# Fitting a minibinder to a Cys-tRNA deacylase

The target is the Cys-tRNA(Pro)/Cys-tRNA(Cys) deacylase of *Paenirhodobacter enshiensis*, and the binder is a 68-residue minibinder built on two helices.

Target sequence: MSTKTPATQMLEKAKVAFGTREYDYNPGHEGKALQAAEAIGADPARVLKTLMVEVDGKPCCTVLAASHTLSMKRVASAFGGKSAEMMDPVKAERLTGYHTGGISPFGQRKRCPTVFDAGVMEFDTVVINGGKRGMMVVLAPADAVAVTGGKALPLIAE

Starting binder: QENAFGGLSSETRSFLKRILRRALRILRIIARILRREYDKNPNSPEIEKLFTILYSIMYIIRRILRAL

Folding the sequences together gives this model.
Amino acid sequence: MSTKTPATQMLEKAKVAFGTREYDYNPGHEGKALQAAEAIGADPARVLKTLMVEVDGKPCCTVLAASHTLSMKRVASAFGGKSAEMMDPVKAERLTGYHTGGISPFGQRKRCPTVFDAGVMEFDTVVINGGKRGMMVVLAPADAVAVTGGKALPLIAE
Amino acid sequence: QENAFGGLSSETRSFLKRILRRALRILRIIARILRREYDKNPNSPEIEKLFTILYSIMYIIRRILRAL
């Protein structure tokens, strides 16, 4: 049984402590973060999503609690730009090397600036996609920020 | 399993849980205020430090709640 992805390989090479959790991915399921949380027995509040954005036309990676949405003004500020927008899904797959629903901030094909929403630091561990649908990694948020070379800044809309 | 506070009465544990949950709600309000201040002064090291402190306090409270 293999959990090897570019994401788990990156975490292993960096000697980051992490767990893996697999579940039966249902593409028709509403509330994908709730599905993952229920399937792996995790608190939904610590389940994160990875959203690719463009800030002044440049690719950037954001990571935030699945229950929240991005503030594009705060995203632009966090990356030092003037405007931000969601990245086209086809472009996100090409740039990251992952499929939608399986995009991880770890081990992306093209490295880009990464910011985690500051609120993720409230938790001792968070749950992040491991680079394929139906597979999550569980790790300390400070380690996730460090391994991506990123920062924790305010990203979410109220 | 027994938690770290097994010597406290169930009434005291319930009371502490209520107080700590209220504290978390207040800290989330403070987080919203800090986010608005961040909008006015993005990338301020002072505001980033305040976020770090705030979420560290919330982290500690959550650990205590788990142990109660």
């Amino acid at each position: 049984m293999s959990t090897k992805t570019p994401a788990t390989q990156m975490l292993e090479k960096a000697k980051v402590a992490f767990g893996t959790r697999e579940y039966d991915y249902n593409p028709g399921h509403e509330g994908k973060a709730l599905q993952a949380a229920e399937a792996i027995g995790a608190d939904p509040a610590r389940v994160l999503k990875t959203l690719m954005v463009e800030v002044d036309g440049k690719p950037c990676c954001t990571v935030l609690a699945a229950s929240h949405t991005l503030s594009m003004k705060r995203v632009a500020s966090a990356f030092g730009g003037k405007s931000a927008e969601m990245m086209d899904p086809v472009k996100a797959e090409r740039l990251t090397g992952y499929h939608t629903g399986g995009i991880s901030p770890f081990g992306q094909r093209k490295r880009c600036p990464t910011v985690f929403d500051a609120g993720v630091m409230e938790f001792d561990t968070v749950v992040i996609n491991g680079g394929k649908r139906g597979m999550m990694v569980v790790l300390a948020p400070a380690d996730a920020v460090a391994v991506t070379g990123g920062k924790a800044l305010p990203l979410i809309a109220e | 399993q027994e938690n770290a506070f097994g010597g406290l009465s169930s009434e005291t544990r319930s009371f502490l849980k209520r107080i700590l949950r209220r504290a978390l709600r207040i800290l989330r309000i403070i987080a919203r205020i800090l986010r608005r201040e961040y909008d006015k002064n993005p990338n301020s090291p002072e505001i980033e430090k305040l976020f770090t402190i705030l979420y560290s306090i919330m982290y500690i409270i959550r650990r205590i709640l788990r142990a109660l």

The target site includes helical residues R74, S77, A78, A118, M121, E122, A142 and D143, strand residues A152 and L153, and loop residues F123, D124, T125, P154 and E158. Every structure and binding outcome here is computed, with nothing measured in a lab.

Each mutant is built on the current lead and compared with it. Mutations always refer to the binder. We begin with a design that the prediction cannot place reliably on the target.

## Around target residues 121 to 124

What does A31R, in the binder's first helix, do? Prediction: computed binding goes down. Neither version settles into a dependable pose, so contacts cannot explain the difference. The starting design remains the lead.

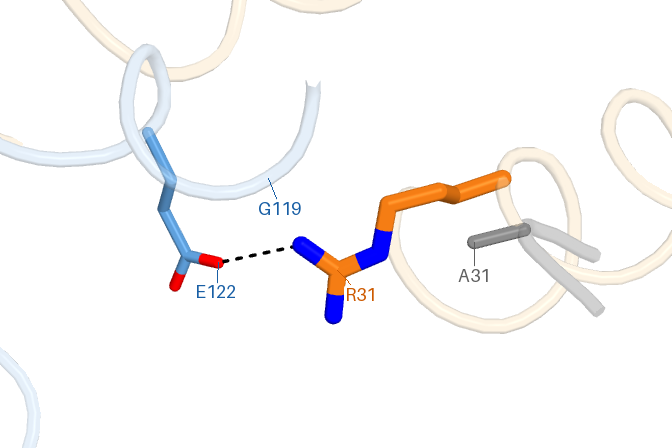
Binder mutation A31R near target G119 and E122, with the old side chain gray, the new one orange and target residues blue. Here and below, any dashes link polar atoms that lie close in one sampled model; the text counts only contacts that most of the models share.

What about R62F, in the second helix? Prediction: the mutant binds more tightly and becomes the current lead. A credible pose emerges, with F62 resting against target E122, F123 and D124. Despite the acids here, a flat ring may cover this surface better than a flexible, charged arginine.

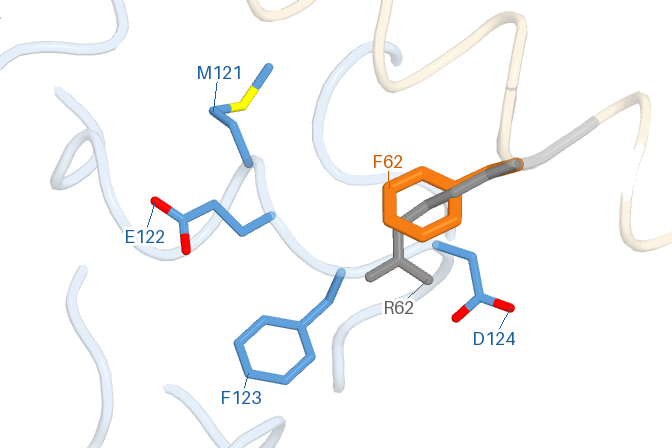
R62F with target M121, E122, F123 and D124, the old binder overlaid on the new pose.

How does Y59F/F62I fare on the same helix? Prediction: affinity is far lower, and the lead stands. Y59 lies against target A142 in the lead, and F62 covers E122 to D124, but the mutant has no reliable placement. The missing hydroxyl, the missing ring or both could be responsible.

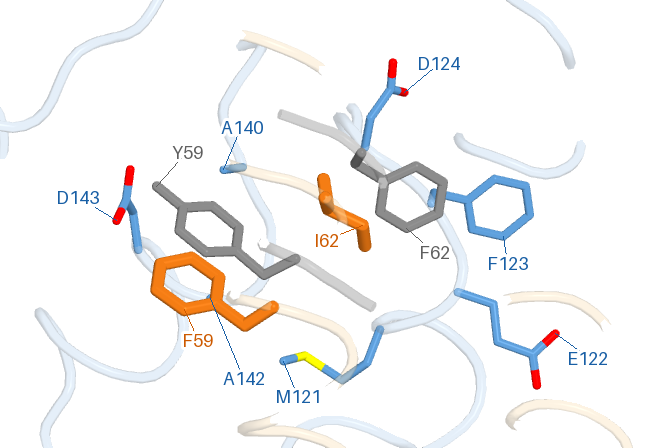
Y59F/F62I with target M121 to D124, A140, A142 and D143.

## The surface around target P154

What happens with Y38F/Y55A, one mutation in each helix? Prediction: binding is stronger, and both mutations are kept. Y38 touches only target P154, whereas F38 also reaches R74, S77 and A78. A55 retains contact with target M121 but gives up tyrosine's packing on A118 and A152 and its hydrogen bond to the A118 backbone. Binder F51 now meets A118. The helices may seat better, though neither mutation can take the credit alone.

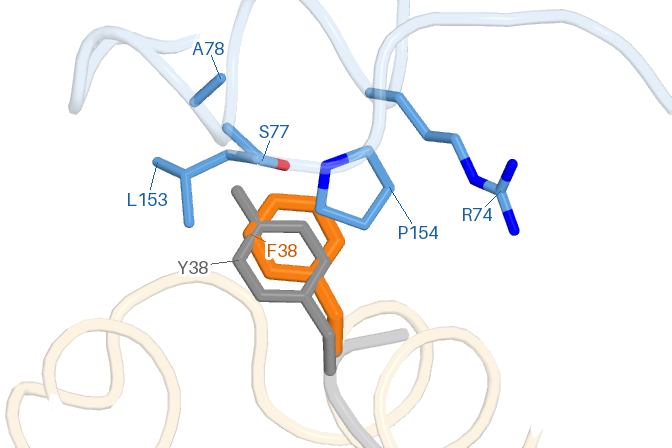
Y38F with target R74, S77, A78, L153 and P154.

Next, what does R35P do in the first helix? Prediction: computed binding drops sharply, so the mutation is discarded. R35 forms a salt bridge with target E122 and leans on P154, while the proline version has no dependable pose. Proline lacks a backbone NH and probably disrupts the helix.

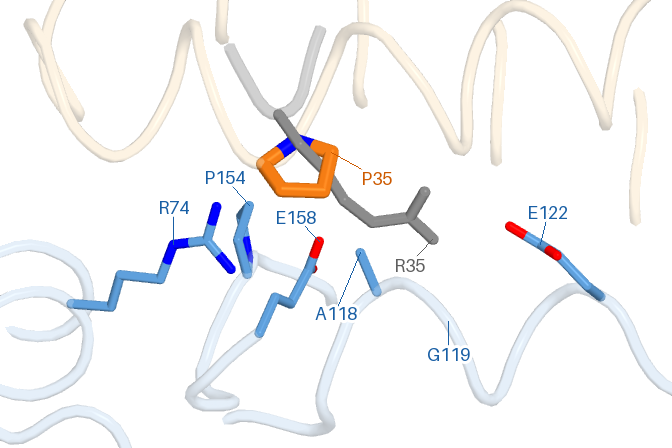
R35P overlaid on the earlier design's pose, with target R74, A118, G119, E122, P154 and E158.

And R28D/R35H/F38Y, all along that helix? Prediction: the mutant binds much more weakly and is set aside. In the lead, both arginines pair with target E122 and F38 sits beside P154. The mutant cannot be placed with confidence. Putting an aspartate near E122 could cause repulsion, but the three effects cannot be separated.

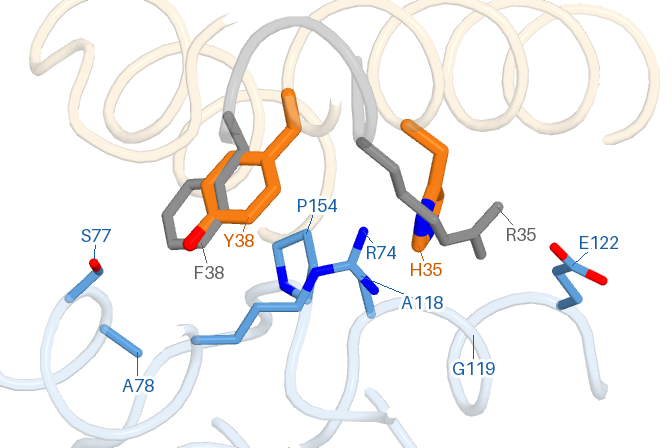
R35H and F38Y with target R74, S77, A78, A118, G119, E122 and P154.

How does R35V compare with the lead? Prediction: affinity is higher, and V35 is carried forward. Valine keeps the packing on target P154 and loses the salt bridge to E122, which binder R32 picks up. Position 35 therefore seems able to do without charge, provided its residue fits against P154 and leaves the helix intact.

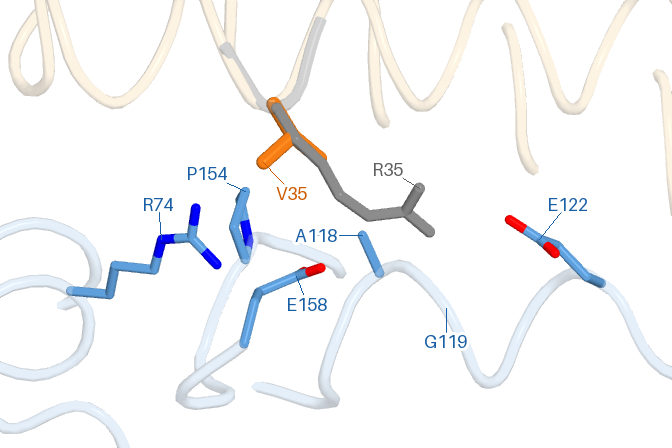
R35V with target R74, A118, G119, E122, P154 and E158.

## The charged residues E122, R74 and D124

What comes of R28I/M58A/F62I, spread over both helices? Prediction: binding is far weaker, leaving the lead unchanged. All three original residues touch target E122, with R28 adding a salt bridge and a backbone hydrogen bond. The mutant loses its defined pose, plausibly because so much is removed from one patch.

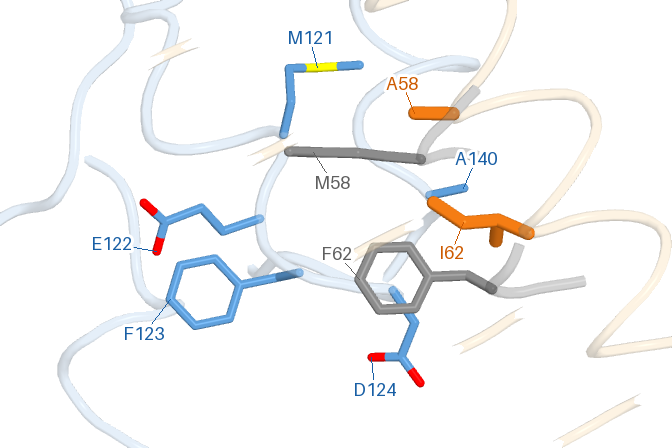
M58A and F62I with target M121, E122, F123, D124 and A140.

What does R28H do by itself? Prediction: computed binding stays about level, and the lead keeps R28. Histidine still packs against target E122 and hydrogen bonds to it, although the salt bridges from binder positions 28 and 32 both disappear. A polar contact may be enough here.

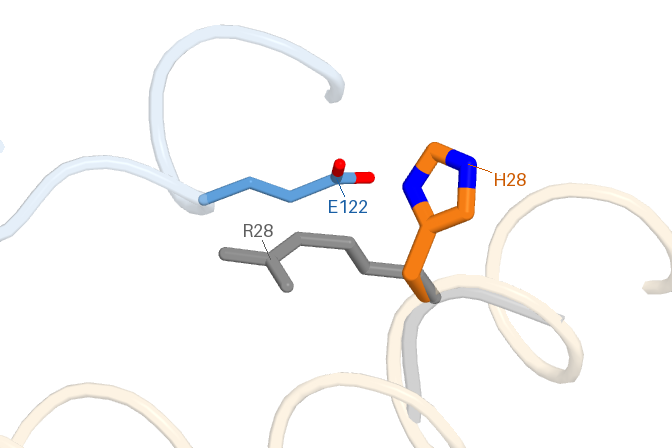
R28H beside target E122.

What about R28G/D39E, both in the first helix? Prediction: computed binding falls steeply, and neither mutation is kept. The lead links R28 to target E122 and D39 to target R74, while the mutant finds no reliable pose. Glycine removes a side chain and can loosen a helix, and glutamate keeps the charge but changes its reach. Either might matter.

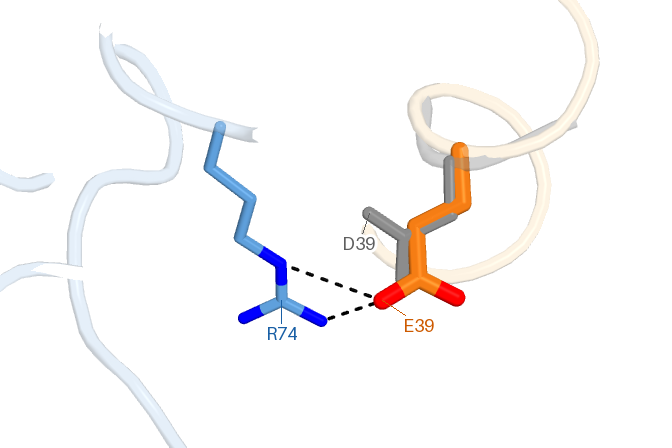
D39E beside target R74.

How does R66Q, near the end of the second helix, turn out? Prediction: affinity is essentially unchanged, so R66 stays. Arginine only grazes target D124, and glutamine makes no lasting contact. Binder R32 again loses its bridge to E122, suggesting that neither interaction contributes much.

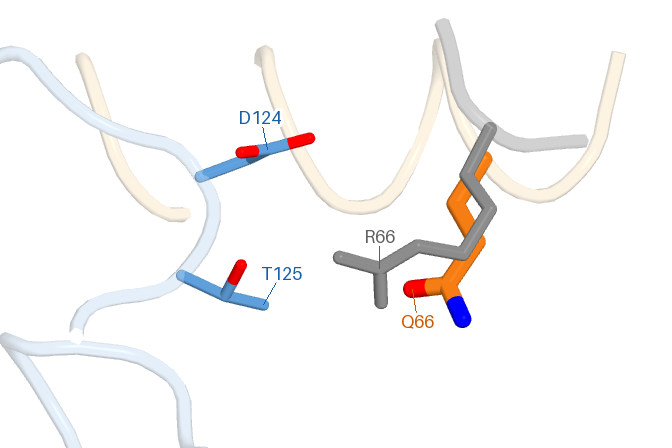
R66Q near target D124 and T125.

## The binder's aromatic positions and their neighbors

What is the effect of F38M in the first helix? Prediction: the mutant binds far more weakly and is dropped. F38 spans target R74, S77, A78 and P154, but with methionine the binder has no clear placement. A flexible chain may be a poor substitute for a broad, rigid ring.

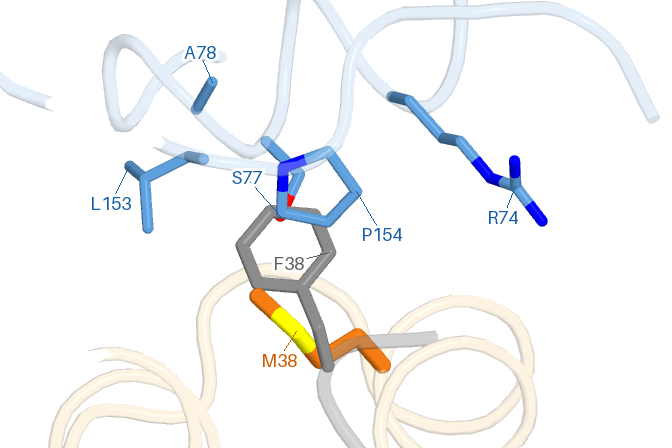
F38M with target R74, S77, A78, L153 and P154.

And F38L at the same spot? Prediction: binding is much weaker, and F38 remains. The pose again becomes uncertain. Since leucine and methionine are both hydrophobic, and an earlier lead holds its pose with tyrosine here, aromatic shape is the likely requirement.

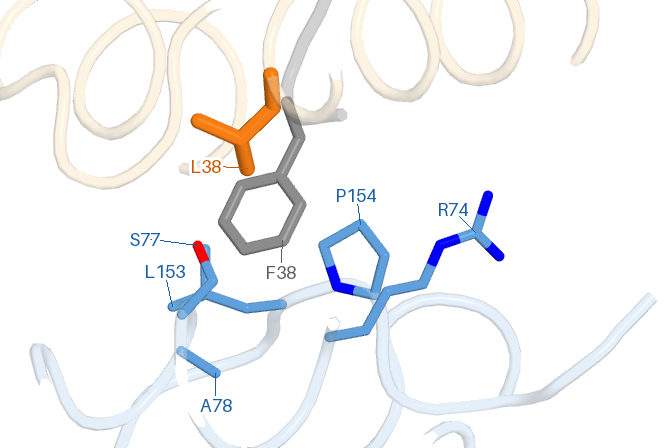
F38L with target R74, S77, A78, L153 and P154.

What does F51L do in the second helix? Prediction: computed binding goes down a long way, so the lead keeps F51. That ring lies across target A118, L153 and P154, and the leucine mutant has no trustworthy pose. The smaller side chain probably cannot fill the same space.

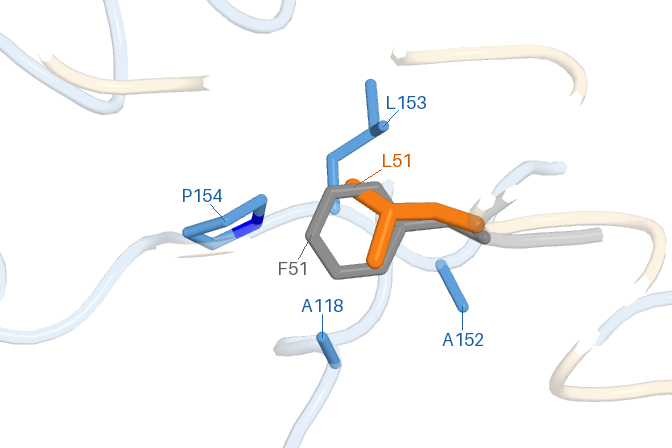
F51L with target A118, A152, L153 and P154.

How about Y59I, further along that helix? Prediction: affinity is far lower, and Y59 is retained. In the current lead, tyrosine packs on target A142 and hydrogen bonds to D143. Isoleucine still touches A142 and adds M121, but cannot make that bond. The extra packing apparently does not make up for the lost ring and hydroxyl.

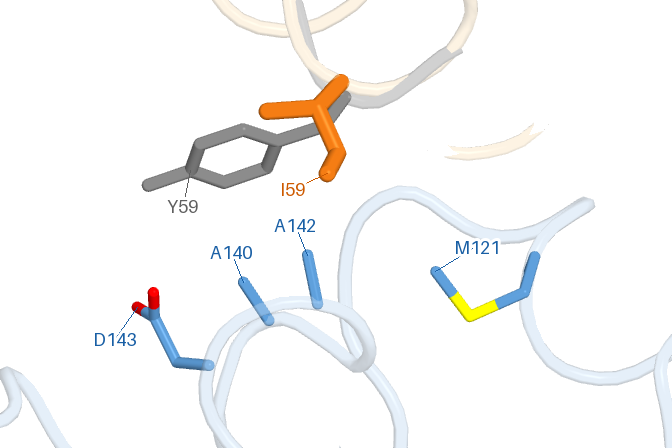
Y59I with target M121, A140, A142 and D143.

What happens with R18K/E48M/M58F, which involves both helices? Prediction: binding is stronger, and all three mutations join the lead. Position 18 has no persistent target contact either way. M48 keeps the packing on target L153 but loses glutamate's salt bridge to K151, while F58 extends methionine's contact with E122 to include M121. Elsewhere, binder R32 lets go of E122 and F38 of R74. Better nonpolar coverage may outweigh those losses, though no single mutation is isolated.

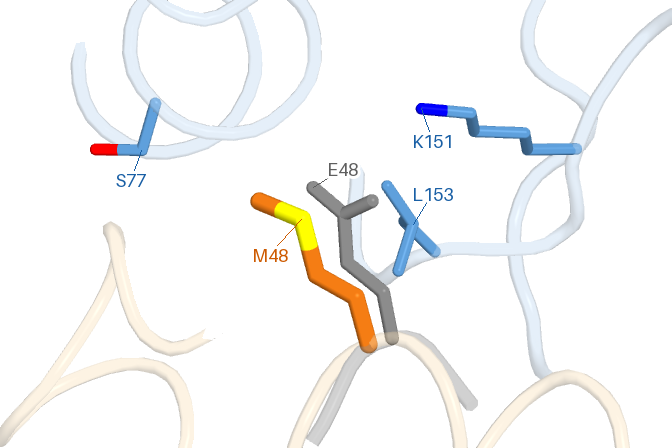
E48M with target S77, K151 and L153.

## What this target wants from a binder

The best design carries R18K/R35V/Y38F/E48M/Y55A/M58F/R62F. It has a confidently modelled interface and is predicted to bind far more tightly than the start.

Final binder: QENAFGGLSSETRSFLKKILRRALRILRIIARILVREFDKNPNSPEIMKLFTILASIFYIIFRILRAL

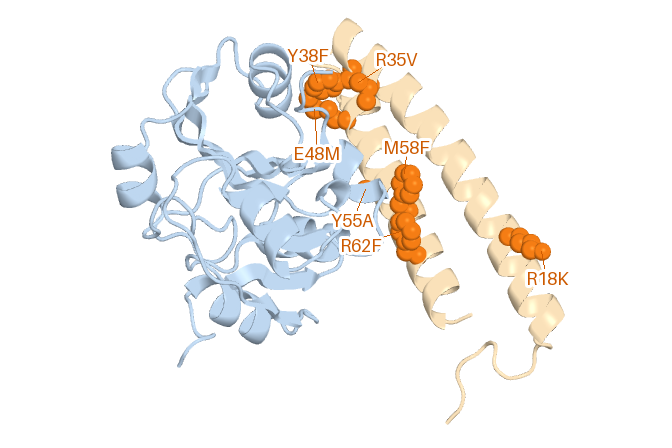
The final complex, with the target pale blue, the binder pale orange and side chains that differ from the start shown as orange spheres.

The predictions favor aromatic rings at the heart of the interface: binder F38 against target S77, A78 and P154, F51 against A118, L153 and P154, Y59 against A142, and F62 across E122 to D124. They also prefer compact V35 to arginine beside target P154. Small A55 and aromatic F58 by target M121, and nonpolar M48 on L153, fit this picture but are supported only in combination.

For polar contacts, the models accept arginine or histidine at binder position 28, facing target E122. The final design also pairs D39 with target R74, though that residue is never varied alone. Binder R66 and the R32 salt bridge appear dispensable.

The predictions argue against proline at position 35, against nonaromatic replacements at 38, 51 and 59, and against stripping several contacts from target E122 at once.